Biochemist: The target is a thioesterase family protein from Streptococcus, and the binder is a small helical protein of 63 residues.
Target sequence: MKEFKTKELKIFENYETLLVEYGHVIVSTNVVESSLNYHQTAHGGYLFALSDQIAGAVSVSTGFDTVTQQSSINYLKSGKLGDVLTIEGTCIHDGKKTKVNEVVIKNQKNKILTRAVFTMYVTGKRESE
Starting binder sequence: SEDEELARLVVEFDRAAEAGDVEEMKRLVREYKEVAAKDPDPEAFKLPIEHLERVVERVAAAQ

Co-folded model of the target and the binder:
Amino acid sequence: MKEFKTKELKIFENYETLLVEYGHVIVSTNVVESSLNYHQTAHGGYLFALSDQIAGAVSVSTGFDTVTQQSSINYLKSGKLGDVLTIEGTCIHDGKKTKVNEVVIKNQKNKILTRAVFTMYVTGKRESE
Amino acid sequence: SEDEELARLVVEFDRAAEAGDVEEMKRLVREYKEVAAKDPDPEAFKLPIEHLERVVERVAAAQ
Repeated sequence: MKEFKTKELKIFENYETLLVEYGHVIVSTNVVESSLNYHQTAHGGYLFALSDQIAGAVSVSTGFDTVTQQSSINYLKSGKLGDVLTIEGTCIHDGKKTKVNEVVIKNQKNKILTRAVFTMYVTGKRESE
Repeated sequence: SEDEELARLVVEFDRAAEAGDVEEMKRLVREYKEVAAKDPDPEAFKLPIEHLERVVERVAAAQ
């Protein structure tokens, strides 16, 4: 498919890692213009992609590589340009073959934008992080 | 409003970061902290402020 062109999706711009512990990760970013939908609020896909990346990071924080097997997300409040988001992931089930990670996104006023749950399938063990 | 002021500061902060203007970024973070301190729940801003401060550090290190 030579003529099909697409832009690579840039999800994490200006992100910072605020906390990494066993089964617990907090990352921050701010909502930029490229992450908005036509209603001028953060695109649902953008918020999901942030959540999926952090769900993976939570698994890594327990020493394992995983892939997302299943997920569910609820969109509870809109994100707006200039919001500073915190994305907090917590391992709520630390199984040998599966992990279940919860990810909550909040704005600068500590209001929840999304709450998601990810079932992760373990694909390997990490040795050096 | 407070919400409009906070959003404006972050939008200007992003513009300053793209320009590599570390001193302007620092000024905007100070202003953001001042607005946050007047909020009924100033503790909510702890992590958002840390985020902005780390972005300043990253841009400054890239200079």
Both the structures and the shifts in binding are computed, from a model that judges predicted interfaces, and none of it is measured. The first step is P48G, in the binder's helix 3. P48 packs against the target's V84, on a strand, and Q108, in a loop. Would you class the replacement as affinity-enhancing, affinity-reducing or neutral?

Structural biologist: Affinity-reducing, by a large predicted margin, so P48 stays. The model no longer places the complex with confidence. Glycine has no side chain to cover V84 and Q108, and it also makes a helix more flexible; either could contribute.

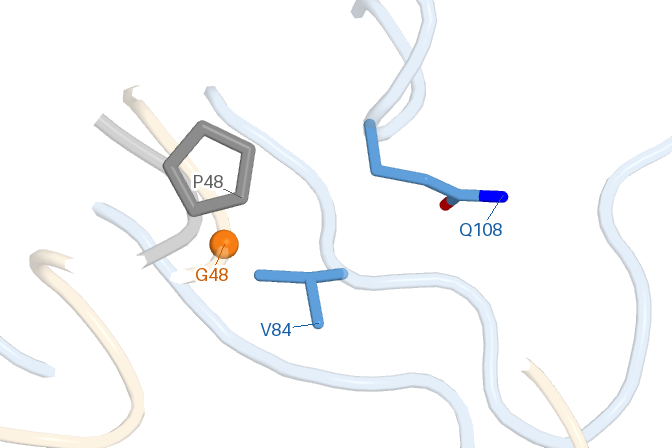
Close-up of P48G laid onto the starting design's pose, with the old side chain gray, the new one orange and the target's V84 and Q108 blue. Dashes in these pictures mark polar contacts in a single prediction; some don't hold up in repeat predictions, and the text doesn't count them.

Biochemist: Next is L6D in helix 1. L6 only just reaches the target's K109, a loop residue. Does the replacement give better affinity than the parent sequence has?

Structural biologist: Yes, better predicted affinity, so D6 joins the parent sequence. D6 now hydrogen-bonds to Q108 and packs against it. Nearby, A7 gains contact with G82 and A44 with N110, while E2 loses its salt bridge with K109. My inference is that a polar, acidic side chain suits this polar, basic patch better than leucine does.

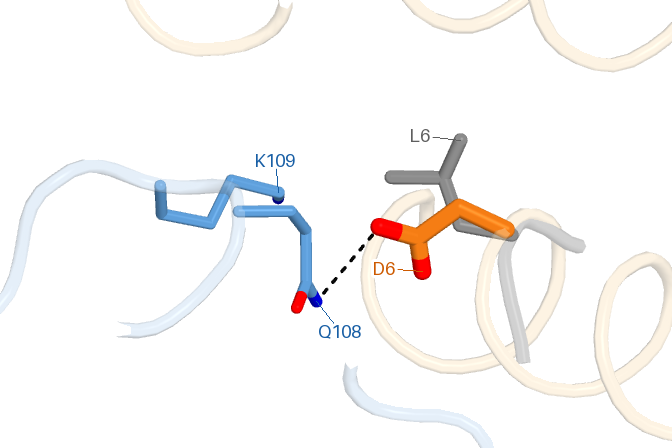
Close-up of L6D, with the target's Q108 and K109.

Biochemist: F45Y adds a hydroxyl to a helix 3 ring that packs on Q108 and K109. Keep it or drop it?

Structural biologist: Drop it; predicted binding suffers badly. Y45 does form a hydrogen bond with K109, but its packing on Q108 goes, as do D6's hydrogen bond to Q108 and A7's contact with G82. The new polar group probably costs more contact than it brings.

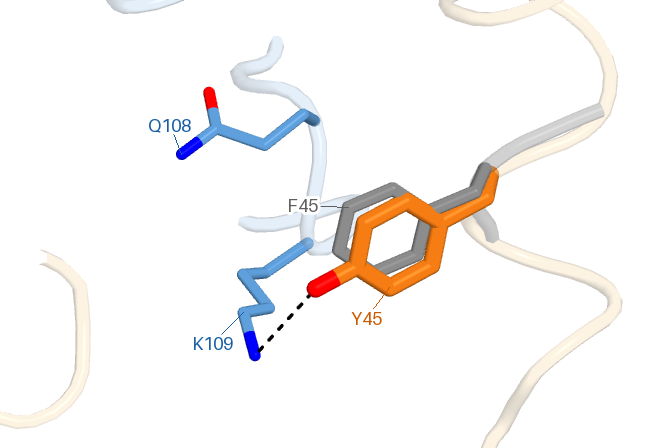
Close-up of F45Y, with the target's Q108 and K109.

Biochemist: This step makes two replacements together, A7E in helix 1 and V55A in helix 3. A7 packs on G82, and V55 packs on E16, a strand residue of the target. Good or bad for binding?

Structural biologist: Bad, with a large predicted loss and no reliable placement of the complex. The parent sequence keeps A7 and V55. Because the two changes come together, the loss can't be assigned to either one.

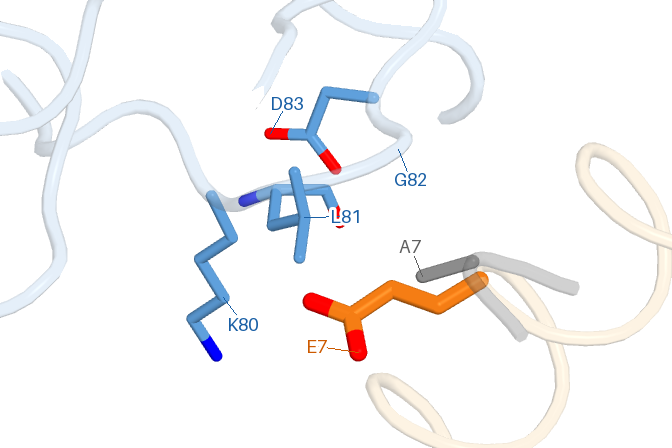
Close-up of A7E, with the target's K80, L81, G82 and D83.

Biochemist: V10L lengthens a nonpolar side chain in helix 1. V10 sits against N30, G82 and V84, all on target strands. How does the replacement look?

Structural biologist: Poor; the model expects much weaker binding, and V10 stays. L10 still touches V84 and picks up Q108, but loses N30 and G82. D6 trades its hydrogen bond with Q108 for a salt bridge with K109, and A7 and A44 lose contacts. The likely problem is size: leucine seems too large for the space valine fills.

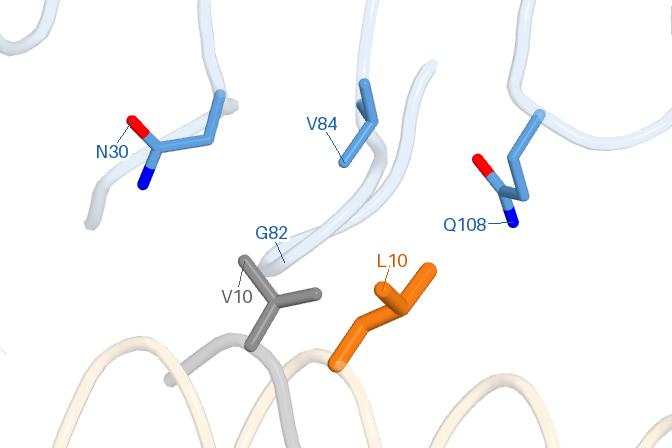
Close-up of V10L, with the target's N30, G82, V84 and Q108.

Biochemist: Back to position 6, where D6 hydrogen-bonds to Q108 and packs on it. D6Q keeps the side chain polar but removes the charge. Affinity-enhancing, affinity-reducing or neutral?

Structural biologist: Affinity-reducing in the prediction, though not drastically, so D6 remains. Q6 makes only slight contact with Q108 and K109, and the hydrogen bond is lost. Polarity alone doesn't seem to be enough here; the negative charge beside K109 may matter too.

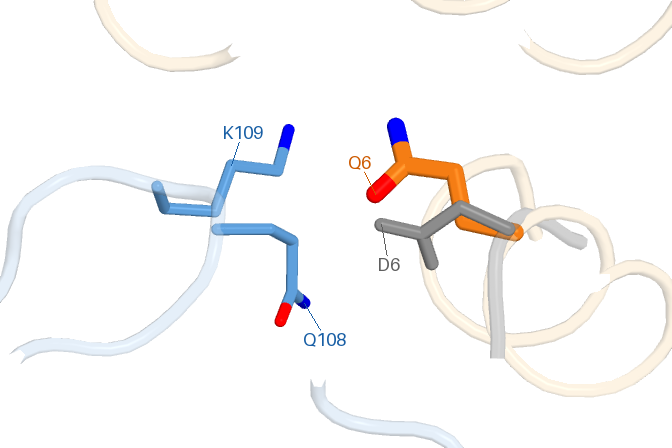
Close-up of D6Q, with the target's Q108 and K109.

Biochemist: R54N, in helix 3, is next. R54 packs on E16 and L18 and hydrogen-bonds to the backbone of T17, all on one target strand. Does N54 give better affinity than the parent sequence?

Structural biologist: No, much poorer affinity is predicted, and the complex can't be placed with confidence. R54 is retained. Asparagine is shorter and uncharged, so it probably can't span the same stretch or complement the acidic E16.

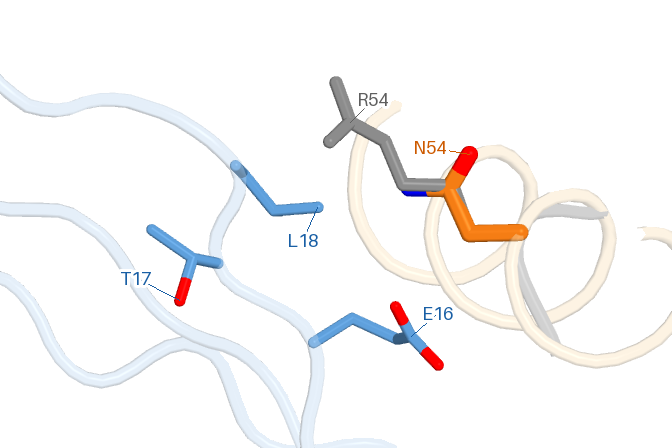
Close-up of R54N laid onto the earlier design's pose, with the target's E16, T17 and L18.

Biochemist: V55T tests position 55 by itself. V55 packs on E16, and threonine is close to valine in size but more polar. Keep or drop?

Structural biologist: Drop it; the computed loss is large, and again there is no trustworthy pose. V55 stays. Since the sizes are so similar, the added polarity is the likelier culprit, but one modest contact with E16 doesn't explain so large a drop.

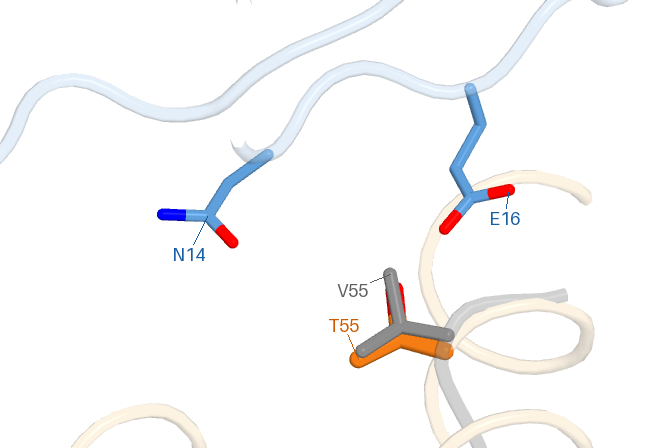
Close-up of V55T, with the target's N14 and E16.

Biochemist: F45L returns to the ring that packs on Q108 and K109, this time swapping it for a branched, nonaromatic side chain. Good or bad?

Structural biologist: Bad, though the predicted loss is smaller than with tyrosine. L45 keeps Q108 but loses K109, even as D6 gains a salt bridge with K109. Tyrosine lost Q108 and leucine loses K109; only phenylalanine covers both, which probably favors a flat, nonpolar ring. F45 stays.

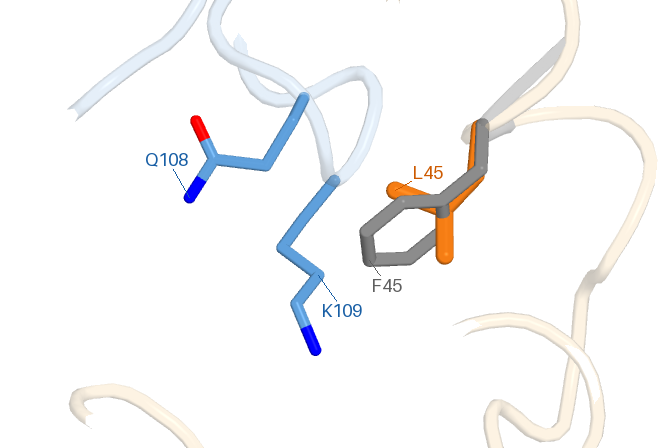
Close-up of F45L, with the target's Q108 and K109.

Biochemist: E50F puts a large aromatic in helix 3, where the acidic E50 packs on the target's L18. How does it look for binding?

Structural biologist: Poor; binding is predicted to deteriorate sharply, and E50 stays. F50 still packs on L18, while R54 loses its own contact there. A nonpolar residue against leucine sounds reasonable, so the contacts don't really account for the result. Phenylalanine's bulk is one possible reason.

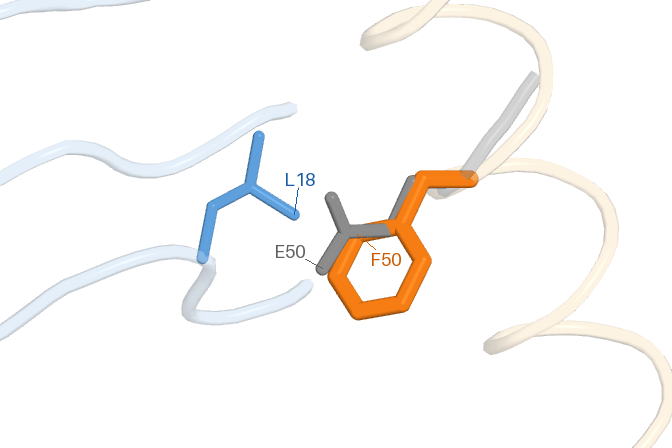
Close-up of E50F, with the target's L18.

Biochemist: R58W replaces a helix 3 arginine that forms a salt bridge with E16. How would you class it?

Structural biologist: Affinity-reducing, with a large predicted drop and no confident placement. R58 is kept. Tryptophan is big, but it has no positive charge to pair with E16, which is the simplest explanation.

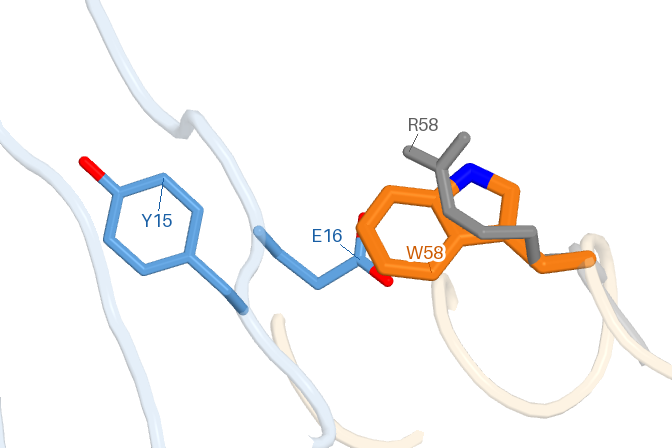
Close-up of R58W laid onto the earlier design's pose, with the target's Y15 and E16.

Biochemist: H51S shortens a central helix 3 side chain. H51 packs on E16, S28, T29 and V84 and hydrogen-bonds to S28. Better affinity than the parent sequence?

Structural biologist: No, far poorer in the model, which can't settle on a pose. H51 stays. Serine can still hydrogen-bond, but it is probably too small to fill the space among those four residues.

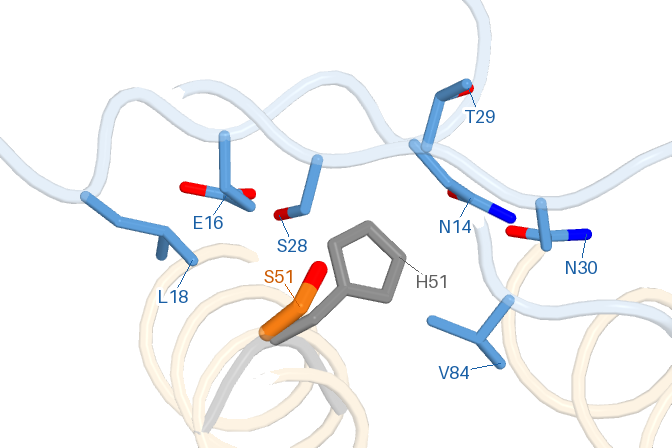
Close-up of H51S laid onto the earlier design's pose, with the target's N14, E16, L18, S28, T29, N30 and V84.

Biochemist: Two replacements come together here: V10Y in helix 1 and A44E in helix 3. V10 packs on N30, G82 and V84; A44 packs on K109 and N110. Keep the pair?

Structural biologist: Drop it; predicted binding falls heavily and the pose is unreliable. V10 and A44 remain. Tyrosine is far larger than valine, which would fit the trouble leucine had at position 10, but this pair can't show which change does the harm.

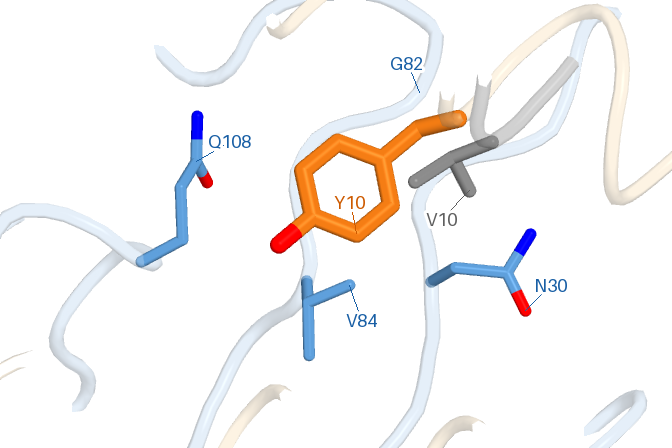
Close-up of V10Y, with the target's N30, G82, V84 and Q108.

Biochemist: A7R gives helix 1 a long, positively charged side chain in place of A7, which touches only G82. The target's K80 is close by. Good or bad for binding?

Structural biologist: Good: binding is predicted to improve, and R7 enters the parent sequence alongside D6. R7 packs on K80, G82 and D83. Its charge sits near that of K80, which should count against it, so the gain probably comes from greater reach and from having the acidic D83 nearby.

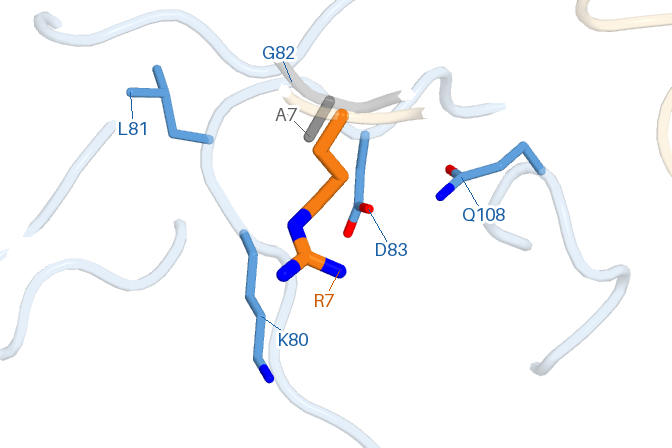
Close-up of A7R, with the target's K80, L81, G82, D83 and Q108.

Biochemist: L47N swaps a nonpolar helix 3 residue for a polar one. L47 packs on L18 and T86, both on strands. How does that look?

Structural biologist: Unremarkable, with predicted binding about unchanged, so L47 is left in place. N47 touches the same two residues. This position apparently tolerates either a nonpolar or a polar side chain of moderate size.

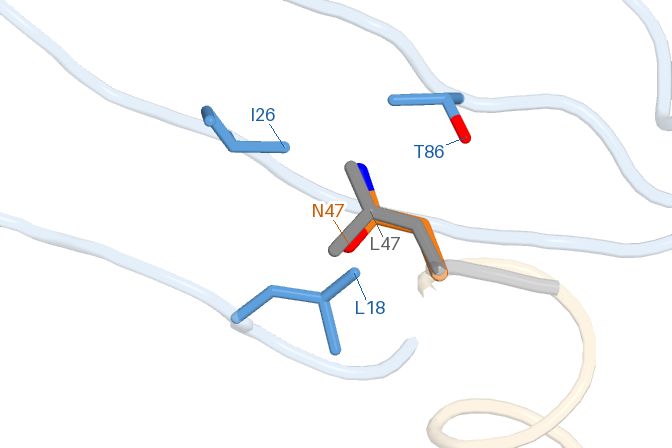
Close-up of L47N, with the target's L18, I26 and T86.

Biochemist: L52K places a charge in helix 3 at a residue that just grazes V84. Enhancing, reducing or neutral?

Structural biologist: Affinity-reducing, by a wide predicted margin, and no confident pose comes out. L52 stays. So slight a contact can't explain the drop. Perhaps L52 matters more to the binder's own packing, where a charged lysine would fit badly, but the contacts don't show that.

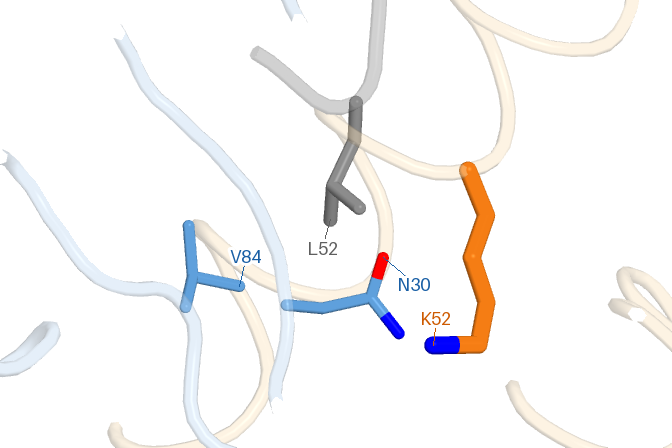
Close-up of L52K, with the target's N30 and V84.

Biochemist: V10T and H51Y are made together. V10 packs on N30, G82 and V84. H51 packs on E16, S28, T29 and V84, with hydrogen bonds to S28 and N30. Does the pair beat the parent sequence?

Structural biologist: No, much poorer affinity is predicted, with no dependable placement. V10 and H51 both stay. Threonine brings polarity to a nonpolar position and tyrosine brings bulk, but nothing here separates their effects.

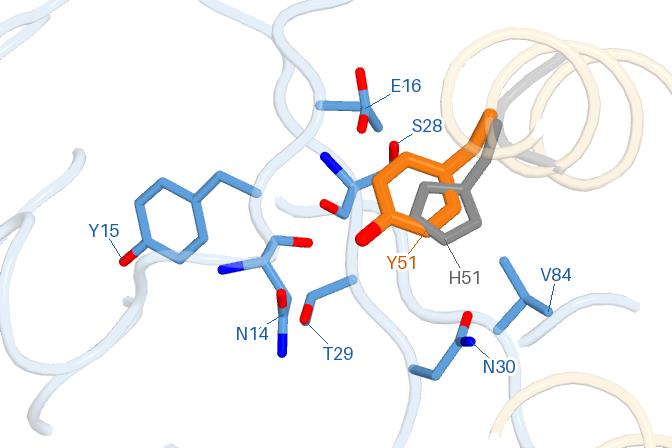
Close-up of H51Y laid onto the earlier design's pose, with the target's N14, Y15, E16, S28, T29, N30 and V84.

Biochemist: Now H51Y is paired with E50L instead. E50 packs on L18, and H51 has the contacts just described. Keep the pair or drop it?

Structural biologist: Keep it; predicted binding improves, and L50 and Y51 both join the parent sequence. L50 still packs on L18. Y51 retains H51's packing partners and adds Y15 and N30, with hydrogen bonds to N30 and to the backbone of N14 and N30. L47 loses T86 and R54 loses L18. Tyrosine's larger ring and hydroxyl plausibly help, as does swapping an acid for a nonpolar side chain beside L18, but the two can't be credited separately.

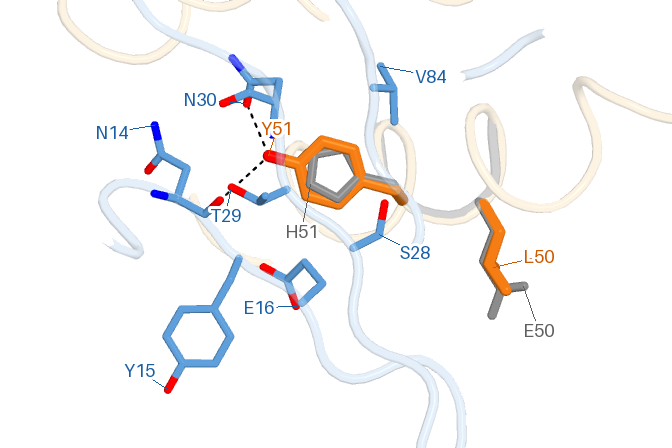
Close-up of H51Y and E50L, with the target's N14, Y15, E16, S28, T29, N30 and V84.

Biochemist: Where does that leave the design?

Structural biologist: This last parent sequence is the best overall, predicted to bind far better than the start. It carries L6D, A7R, E50L and H51Y.
Final binder sequence: SEDEEDRRLVVEFDRAAEAGDVEEMKRLVREYKEVAAKDPDPEAFKLPILYLERVVERVAAAQ

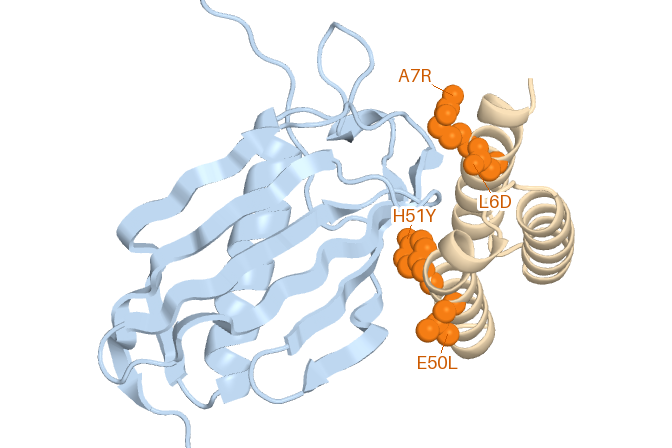
The whole final complex, with the target pale blue, the binder pale orange and the side chains that differ from the start shown as orange spheres.

Biochemist: So what does this target want from a binder?

Structural biologist: The predictions favor matching each patch of the target in turn. Around Q108 and K109, they favor an acid at position 6 and a plain phenylalanine at 45; leucine, glutamine, tyrosine and leucine again all fall short at those respective places. D3 and D39 also form modelled salt bridges with K109, though neither was varied. At position 7, a long arginine reaching K80, L81, G82 and D83 does better than alanine.

Against the strands, position 10 favors a compact, nonpolar valine. Leucine fails there alone, while tyrosine and threonine fail only in pairs, so those two are less certain. P48 should not become glycine.

Near E16, keep the arginines at 54 and 58, and keep V55. At 51, a side chain with size and hydrogen-bonding ability is favored over a small serine. Tyrosine works there alongside L50 but fails alongside T10, so its own value is unproven. At 50, leucine succeeds in that same pair, whereas phenylalanine fails alone. Position 47 is forgiving, and L52 is best left alone even though it hardly meets the target.